User: The target is an IS110 family transposase from Lactobacillales.

Target sequence: MSDVIALDVSKNHSYVVWYRDRQCLDEFDCPHNQPGFKHLKEVIDAANEPVVYFEATGVYSRPVARFCQDNHVLYACLNPLELHLHSESLRRVKTDSLDAHKIARSVVETHYRLTKTWTDSYQRLHEVTRFCKQVTDDIKLKQMKLYTALQQTFPEEERL

Starting minibinder: GPSIESIVVRMVHAHLIIGNLEGAKEVLEIFYREVAANTDDPEIIRRLREEMERIFREAEELMQ

Backbone model:
């Protein structure tokens, strides 16, 4: 399971939690400035294939999204509208002020639910993408372009 | 850096985690387009499309 890094985003800082499975390995305040993001980057680099999760709150979450984009960090923005189609854990997050632990625990719970139900589909996805890698071995430069394009599939706040 | 397999699978998984079925679909469509741009082999293109559509249908059923 990938490590979960979840943020409760505020105007000028985020509260960060680092989960491995159901265990919180660390938690800290991350100001939205160069020293704060440098520390966050060090945590991300130490984590096991992490994905970063936070609510898409517009102006306040944009610095976090930008940090992830600039550093090629996989991230997922929670969209309250999309949550109507999802588990009760994510619904609870929608009705209250988000806290980083609630996000991280919801992600871990949903991961186990999906991987238990969708095991064969994930295996096929792995096999198909591995098979296609043999065809696309010389696309290393396109790998970074692909990563950027895939990150645009997450909803973002529309403006500053 | 991470492999294309890891990026694609982790991104699809992250979209499903947050309940964004359309985002997961778009990841697969972008991946399909990149593979199709780098091969002329119709069997690779056909197999990829068939597997993606099967995976997508299963994801729709899961999210119901």
């Amino acid at each position: 399971m990938s490590d979960v890094i979840a943020l409760d985003v505020s105007k000028n800082h985020s509260y960060v939690v680092w989960y491995r499975d159901r265990q919180c390995l660390d938690e800290f305040d991350c100001p939205h400035n160069q020293p704060g993001f440098k520390h966050l980057k060090e945590v991300i680099d130490a984590a096991n294939e992490p994905v970063v999760y936070f609510e898409a709150t517009g102006v306040y979450s944009r610095p976090v999204a930008r940090f992830c984009q600039d550093n090629h960090v996989l991230y997922a923005c929670l969209n309250p509208l999309e949550l109507h189609l999802h588990s009760e854990s994510l619904r609870r997050v929608k009705t209250d002020s988000l806290d980083a632990h609630k996000i991280a625990r919801s992600v871990v719970e949903t991961h186990y639910r999906l991987t238990k139900t969708w095991t064969d589909s994930y295996q096929r996805l792995h096999e198909v993408t591995r098979f296609c890698k043999q065809v696309t071995d010389d696309i290393k430069l396109k790998q970074m372009k692909l990563y950027t394009a895939l990150q645009q599939t997450f909803p973002e706040e529309e403006r500053l | 850096g991470p492999s294309i397999e890891s990026i694609v699978v982790r991104m699809v998984h992250a979209h499903l985690i947050i309940g964004n079925l359309e985002g997961a679909k778009e990841v697969l469509e972008i991946f399909y387009r990149e593979v199709a741009a780098n091969t002329d082999d119709p069997e690779i293109i056909r197999r990829l499309r068939e597997e993606m559509e099967r995976i997508f249908r299963e994801a729709e059923e899961l999210m119901q």

Advisor: All structures and binding outcomes here are computed predictions, not experimental measurements.

User: The first round is P2->S, at a binder loop residue that grazes the target's Q143. What happens?

Advisor: Predicted affinity holds about level, so the starting design remains the running best. S2 makes a backbone hydrogen bond to Q143, which apparently adds little.

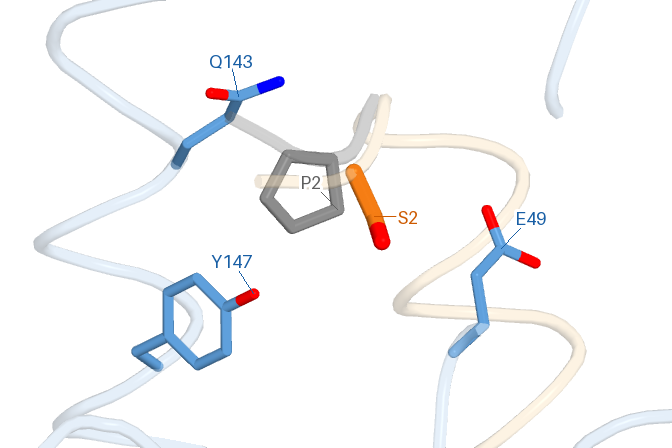
P2->S is shown near target E49, Q143 and Y147, with the old side chain gray, the new one orange and target residues blue. Only one of the repeated predictions is pictured each time, with dashes for its possible hydrogen bonds; the text follows the consensus of the predictions, so the two can differ.

User: What about E34->P/N38->E/R47->K? In binder helix 2, E34 brushes target K142 and L146, while N38 touches I139 and hydrogen-bonds to K142. In helix 3, R47 rests on target F131.

Advisor: Predicted affinity falls sharply, and the edits are dropped. The binder cannot be placed reliably, so its new contacts are unknown. Proline may disrupt helix 2, but its effect is not isolated.

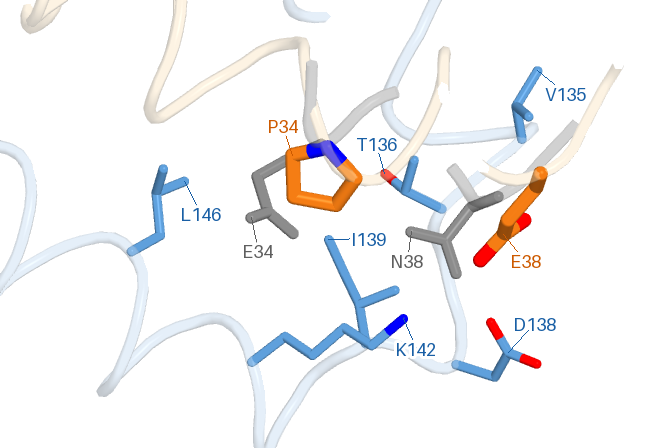
N38->E and E34->P are overlaid on the earlier pose, near target I139, K142 and L146.

User: Next is E5->I/V8->E/L16->A, in helix 1. E5 hydrogen-bonds to target H126 and forms a salt bridge with R130. E5 and V8 touch target T129, and L16 meets target W118.

Advisor: There is a large fall in predicted affinity, with no dependable pose, so the running best stands. Removing a salt bridge, putting charge at a packing position and shrinking a hydrophobic side chain could each contribute.

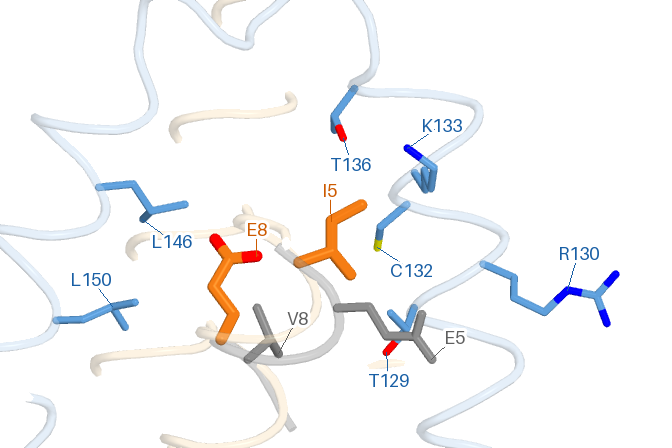
E5->I and V8->E appear with target T129, R130 and K133.

User: And E53->L/E58->S/L62->E, in helix 3? E53 has no lasting target contact. E58 hydrogen-bonds to target W118 and S121 and pairs with R124, while L62 lies against target L114, T117 and W118.

Advisor: Predicted affinity rises, and this becomes the running best. L53 stays unengaged, S58 only skims target W118 and S121, and E62 hydrogen-bonds to W118. This end of the helix may fit the target better, though no single edit can take the credit.

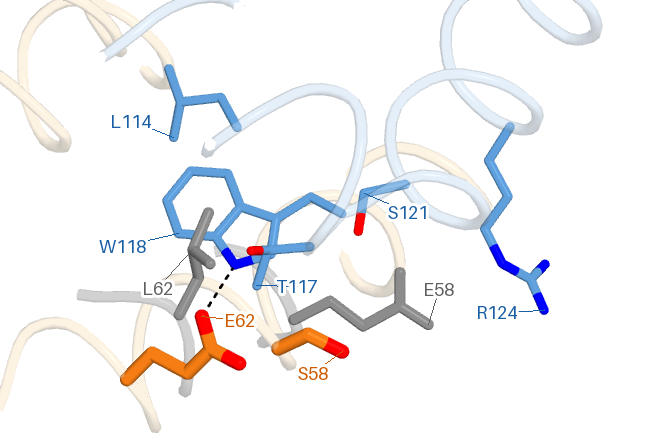
L62->E and E58->S are drawn with target L114, W118, S121 and R124.

User: How does N20->D/F31->M/A59->M fare? Binder loop residue N20 has no steady partner, F31 in helix 2 touches target T129, C132 and T136, and A59 in helix 3 touches target W118.

Advisor: The edits are carried forward, as predicted affinity rises. D20 still lacks a target partner, M31 sits against target V128 and C132, and M59 keeps W118 while adding a backbone hydrogen bond to target S121. Flexible methionines may follow these surfaces better, but the contributions are not separated.

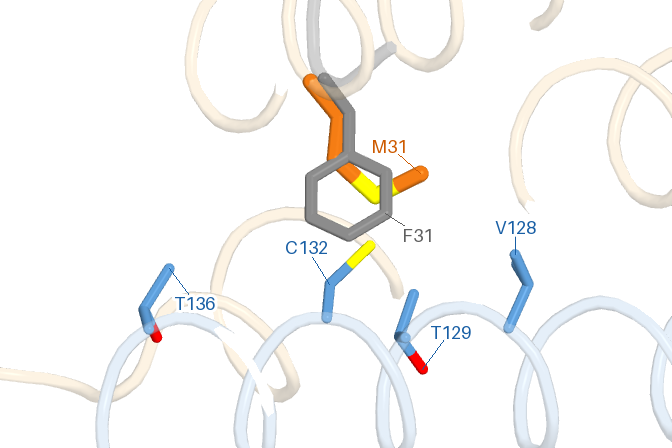
F31->M is shown among target V128, T129, C132 and T136.

User: What does E61->R do? This helix 3 glutamate makes no consistent contact with the target.

Advisor: Predicted affinity rises, and R61 joins the running best. It forms a salt bridge with target D120, so the gain probably comes from replacing a negative charge with a positive one near that aspartate.

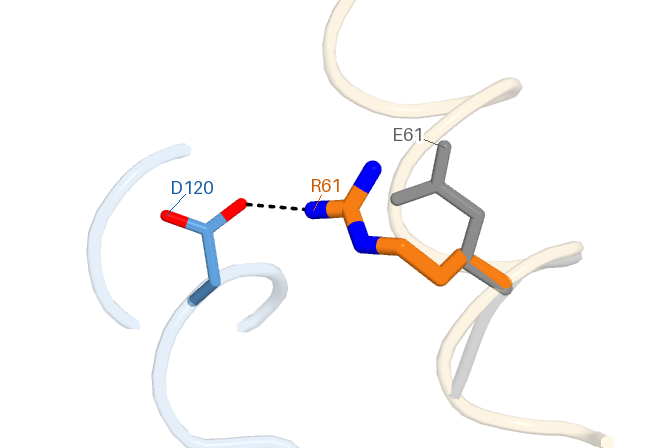
E61->R appears beside target D120.

User: Then M59->E? Binder M59 leans on target W118 and makes a backbone hydrogen bond to S121.

Advisor: Predicted affinity falls, so methionine stays. E59 touches both target residues and hydrogen-bonds to S121. A carboxylate is probably a poorer neighbor for the tryptophan ring, and shedding its surrounding water may be costly.

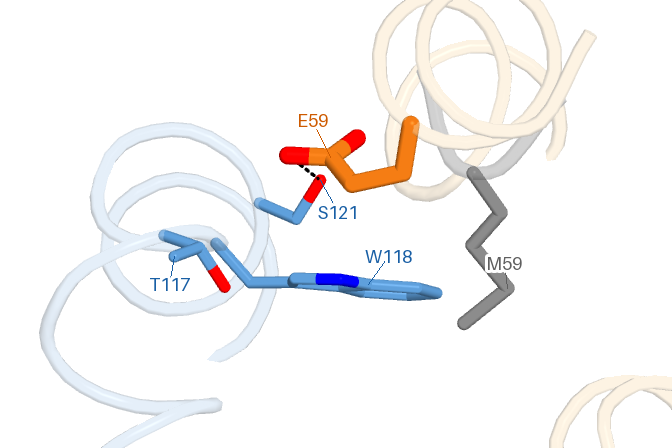
M59->E is pictured with target T117, W118 and S121.

User: What about E62->A? In the running best, E62 touches target W118 and D120 and hydrogen-bonds to the backbone of T119, D120 and S121, plus the S121 side chain.

Advisor: Predicted affinity falls steeply, and E62 is retained. A62 keeps only the W118 contact. Backbone NH groups at the start of a helix lack their usual partners, so the glutamate likely caps the target helix beginning at T119, which alanine cannot do.

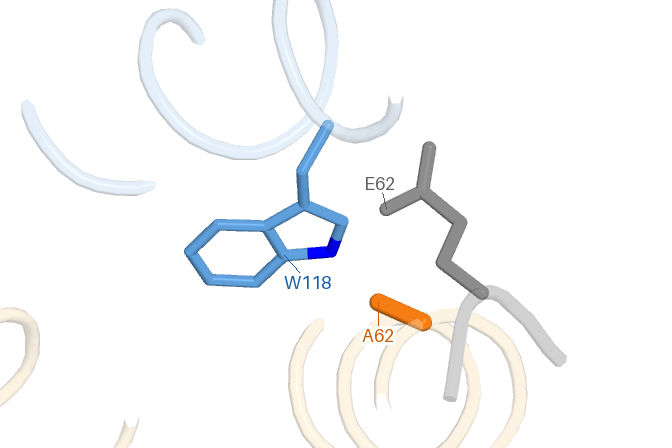
E62->A is shown by target W118, with the old binder overlaid on the new pose.

User: Next is V12->F, in helix 1, where the valine contacts target L125.

Advisor: Little changes in predicted affinity, and V12 stays. F12 reaches target Y122 as well as L125, so there seems to be room for a ring but no clear reward.

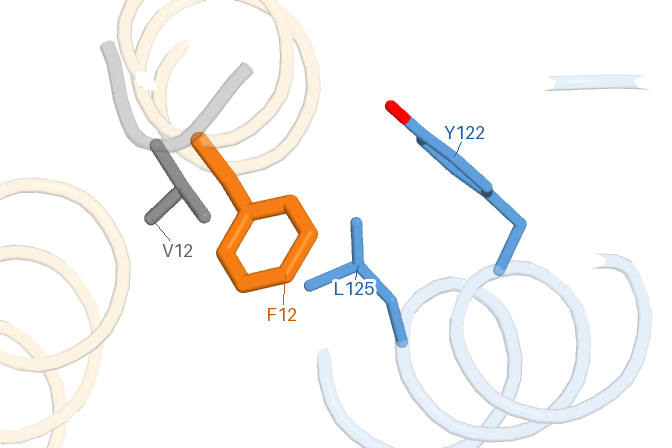
V12->F is drawn with target Y122 and L125.

User: And L48->I/S58->E/E62->A, in helix 3? L48 touches target C132, S58 now hydrogen-bonds to target D120 and S121, and E62 bonds to the target backbone from T119 to S121.

Advisor: This round brings a large fall in predicted affinity and is discarded. I48 touches target F131 and C132, E58 bonds to target S121 and pairs with R124, and A62 meets only target W118. Losing E62 could be enough, given its effect alone.

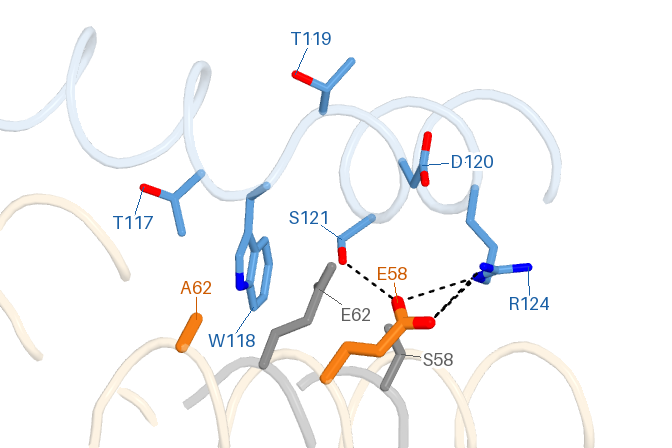
S58->E and E62->A appear with target T117 through S121 and R124.

User: What happens with M31->F/I44->V/E62->A? M31 contacts target V128 and C132, I44 in helix 3 contacts target F131 and V135, and E62 bonds to target T119 through S121.

Advisor: Predicted affinity falls sharply, and the running best is unchanged. F31 lies on target T129 and C132, V44 keeps the isoleucine's partners, and A62 touches just target W118. The missing glutamate is again a likely cause, leaving the other edits hard to judge.

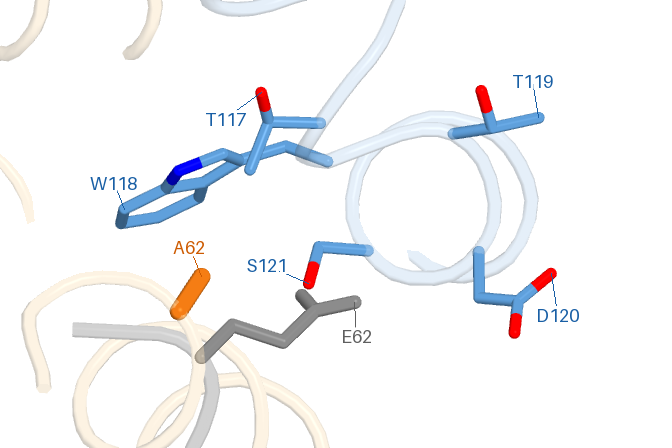
E62->A is shown against target T117 through S121.

User: What about S58->E alone? The binder's serine nestles against target S121 and hydrogen-bonds to it and D120.

Advisor: Serine stays, because predicted affinity falls a long way. E58 trades those bonds for a salt bridge with target R124. A small hydroxyl side chain probably suits this close approach better than a long acidic one beside target D120.

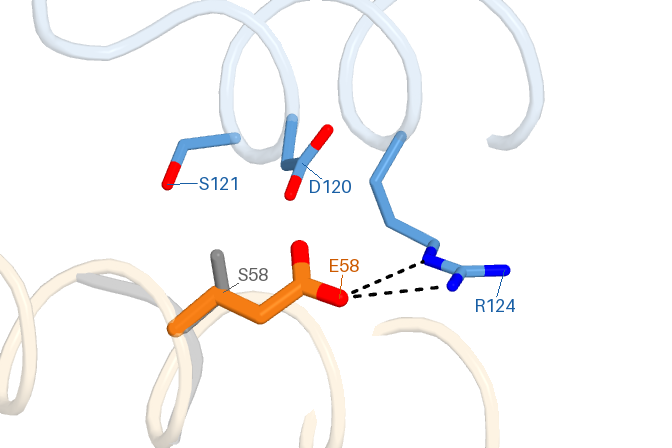
S58->E appears with target D120, S121 and R124, with the old binder overlaid on the new pose.

User: How about V9->F? In helix 1, V9 sits against target L125, H126 and T129.

Advisor: Predicted affinity is essentially unchanged, so the edit is not kept. F9 retains L125 and H126 and exchanges T129 for target Y122, apparently an even trade.

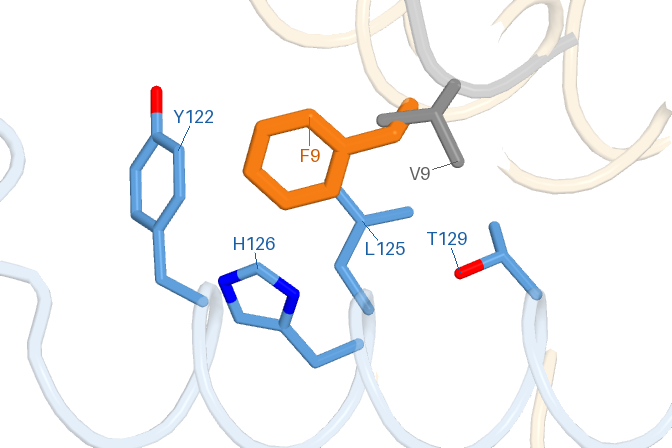
V9->F is pictured among target Y122, L125, H126 and T129.

User: And N38->L? This helix 2 asparagine now only grazes target I139.

Advisor: Predicted affinity hardly moves, and N38 remains. L38 settles against I139, while binder L48 loses its contact with target C132. Extra hydrophobic contact here seems to offer little overall.

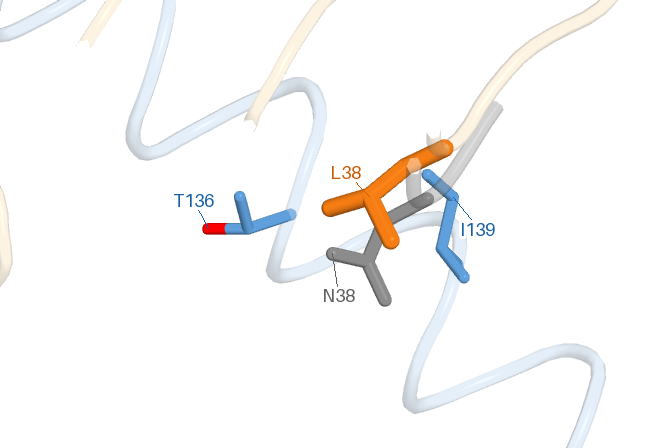
N38->L is shown near target T136 and I139.

User: What does I17->Q do? In helix 1, I17 sits among target Y53, V107, T110, H111 and L114.

Advisor: Predicted affinity falls heavily, so I17 is kept. Q17 touches V107 and H111 and hydrogen-bonds to Y53 and the V107 backbone. Those bonds probably cannot repay the lost packing and the burial of an amide in a largely hydrophobic pocket.

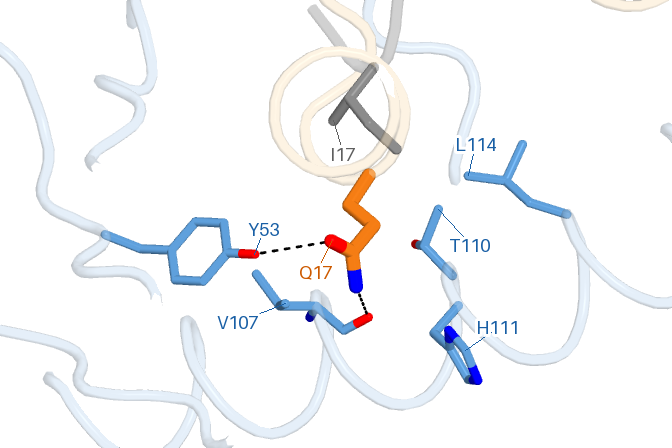
I17->Q is drawn with target Y53, V107, T110, H111 and L114.

User: Next is R10->L/M11->L/I17->F, in helix 1. R10 hydrogen-bonds to the target backbone at E49 and P50, R10 and M11 touch target L74, and I17 occupies that same pocket.

Advisor: The fall in predicted affinity is large, no reliable pose emerges, and the edits are dropped. Leucine cannot supply arginine's hydrogen bonds, and phenylalanine may overfill the pocket, but neither explanation is tested alone.

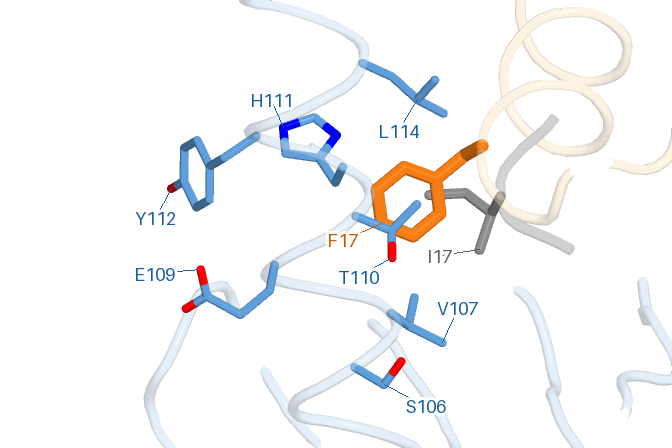
I17->F is overlaid on the earlier pose, near target V107, T110, H111 and L114.

User: And I55->L/M59->A/E62->L, in helix 3? I55 touches target R124 and V128, M59 rests on target W118, and E62 bonds to target T119 through S121.

Advisor: Predicted affinity falls steeply, leaving the running best in place. L55 contacts target R124 and L125, while A59 and L62 touch only target W118. Leucine, like alanine, cannot cap the target helix, which plausibly explains much of the loss, though the other edits may contribute.

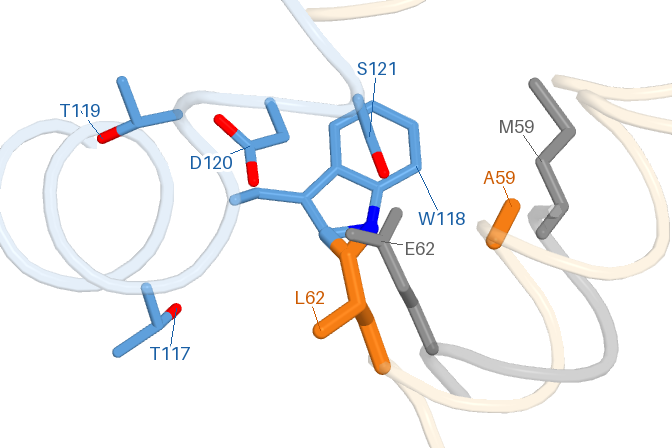
E62->L and M59->A appear with target T117 through S121.

User: Which design is best overall?

Advisor: It is the one carrying N20->D/F31->M/E53->L/E58->S/A59->M/E61->R/L62->E. Its predicted affinity is far above the starting design's, and its interface is modelled with confidence.

Final sequence: GPSIESIVVRMVHAHLIIGDLEGAKEVLEIMYREVAANTDDPEIIRRLREEMLRIFRSMEREMQ

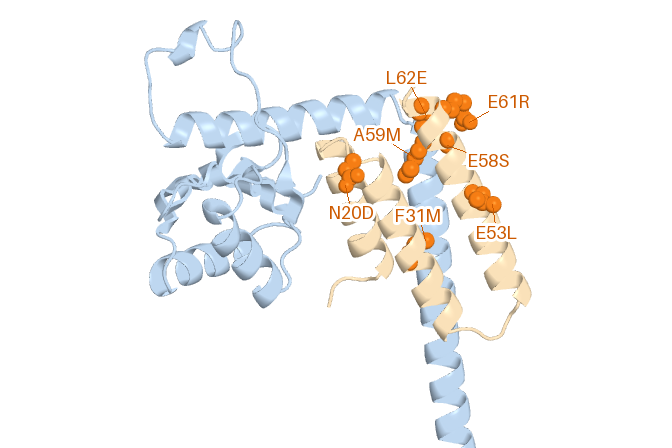
The whole final complex is shown with the target pale blue, the binder pale orange and side chains that differ from the start as orange spheres.

User: What does this target want from a binder?

Advisor: The predictions favor a precise polar fit to target T119 through S121: a small serine at binder position 58, a glutamate at 62 to accept backbone hydrogen bonds, and an arginine at 61 to pair with target D120. Beside them, methionine at 59 suits target W118 better than glutamate does.

They also favor hydrophobic isoleucine at binder position 17, in the pocket around target Y53, V107 and L114. Binder E5, R10 and H13 make polar contacts, and M31, I44 and L48 pack along the target helix from V128 to V135, though none is tested alone.

Larger rings at binder positions 9 and 12, or leucine at 38, bring no predicted gain. The predictions argue against glutamine at 17, glutamate at 58 or 59, and nonpolar side chains at 62, even where the replacement makes a new hydrogen bond or salt bridge.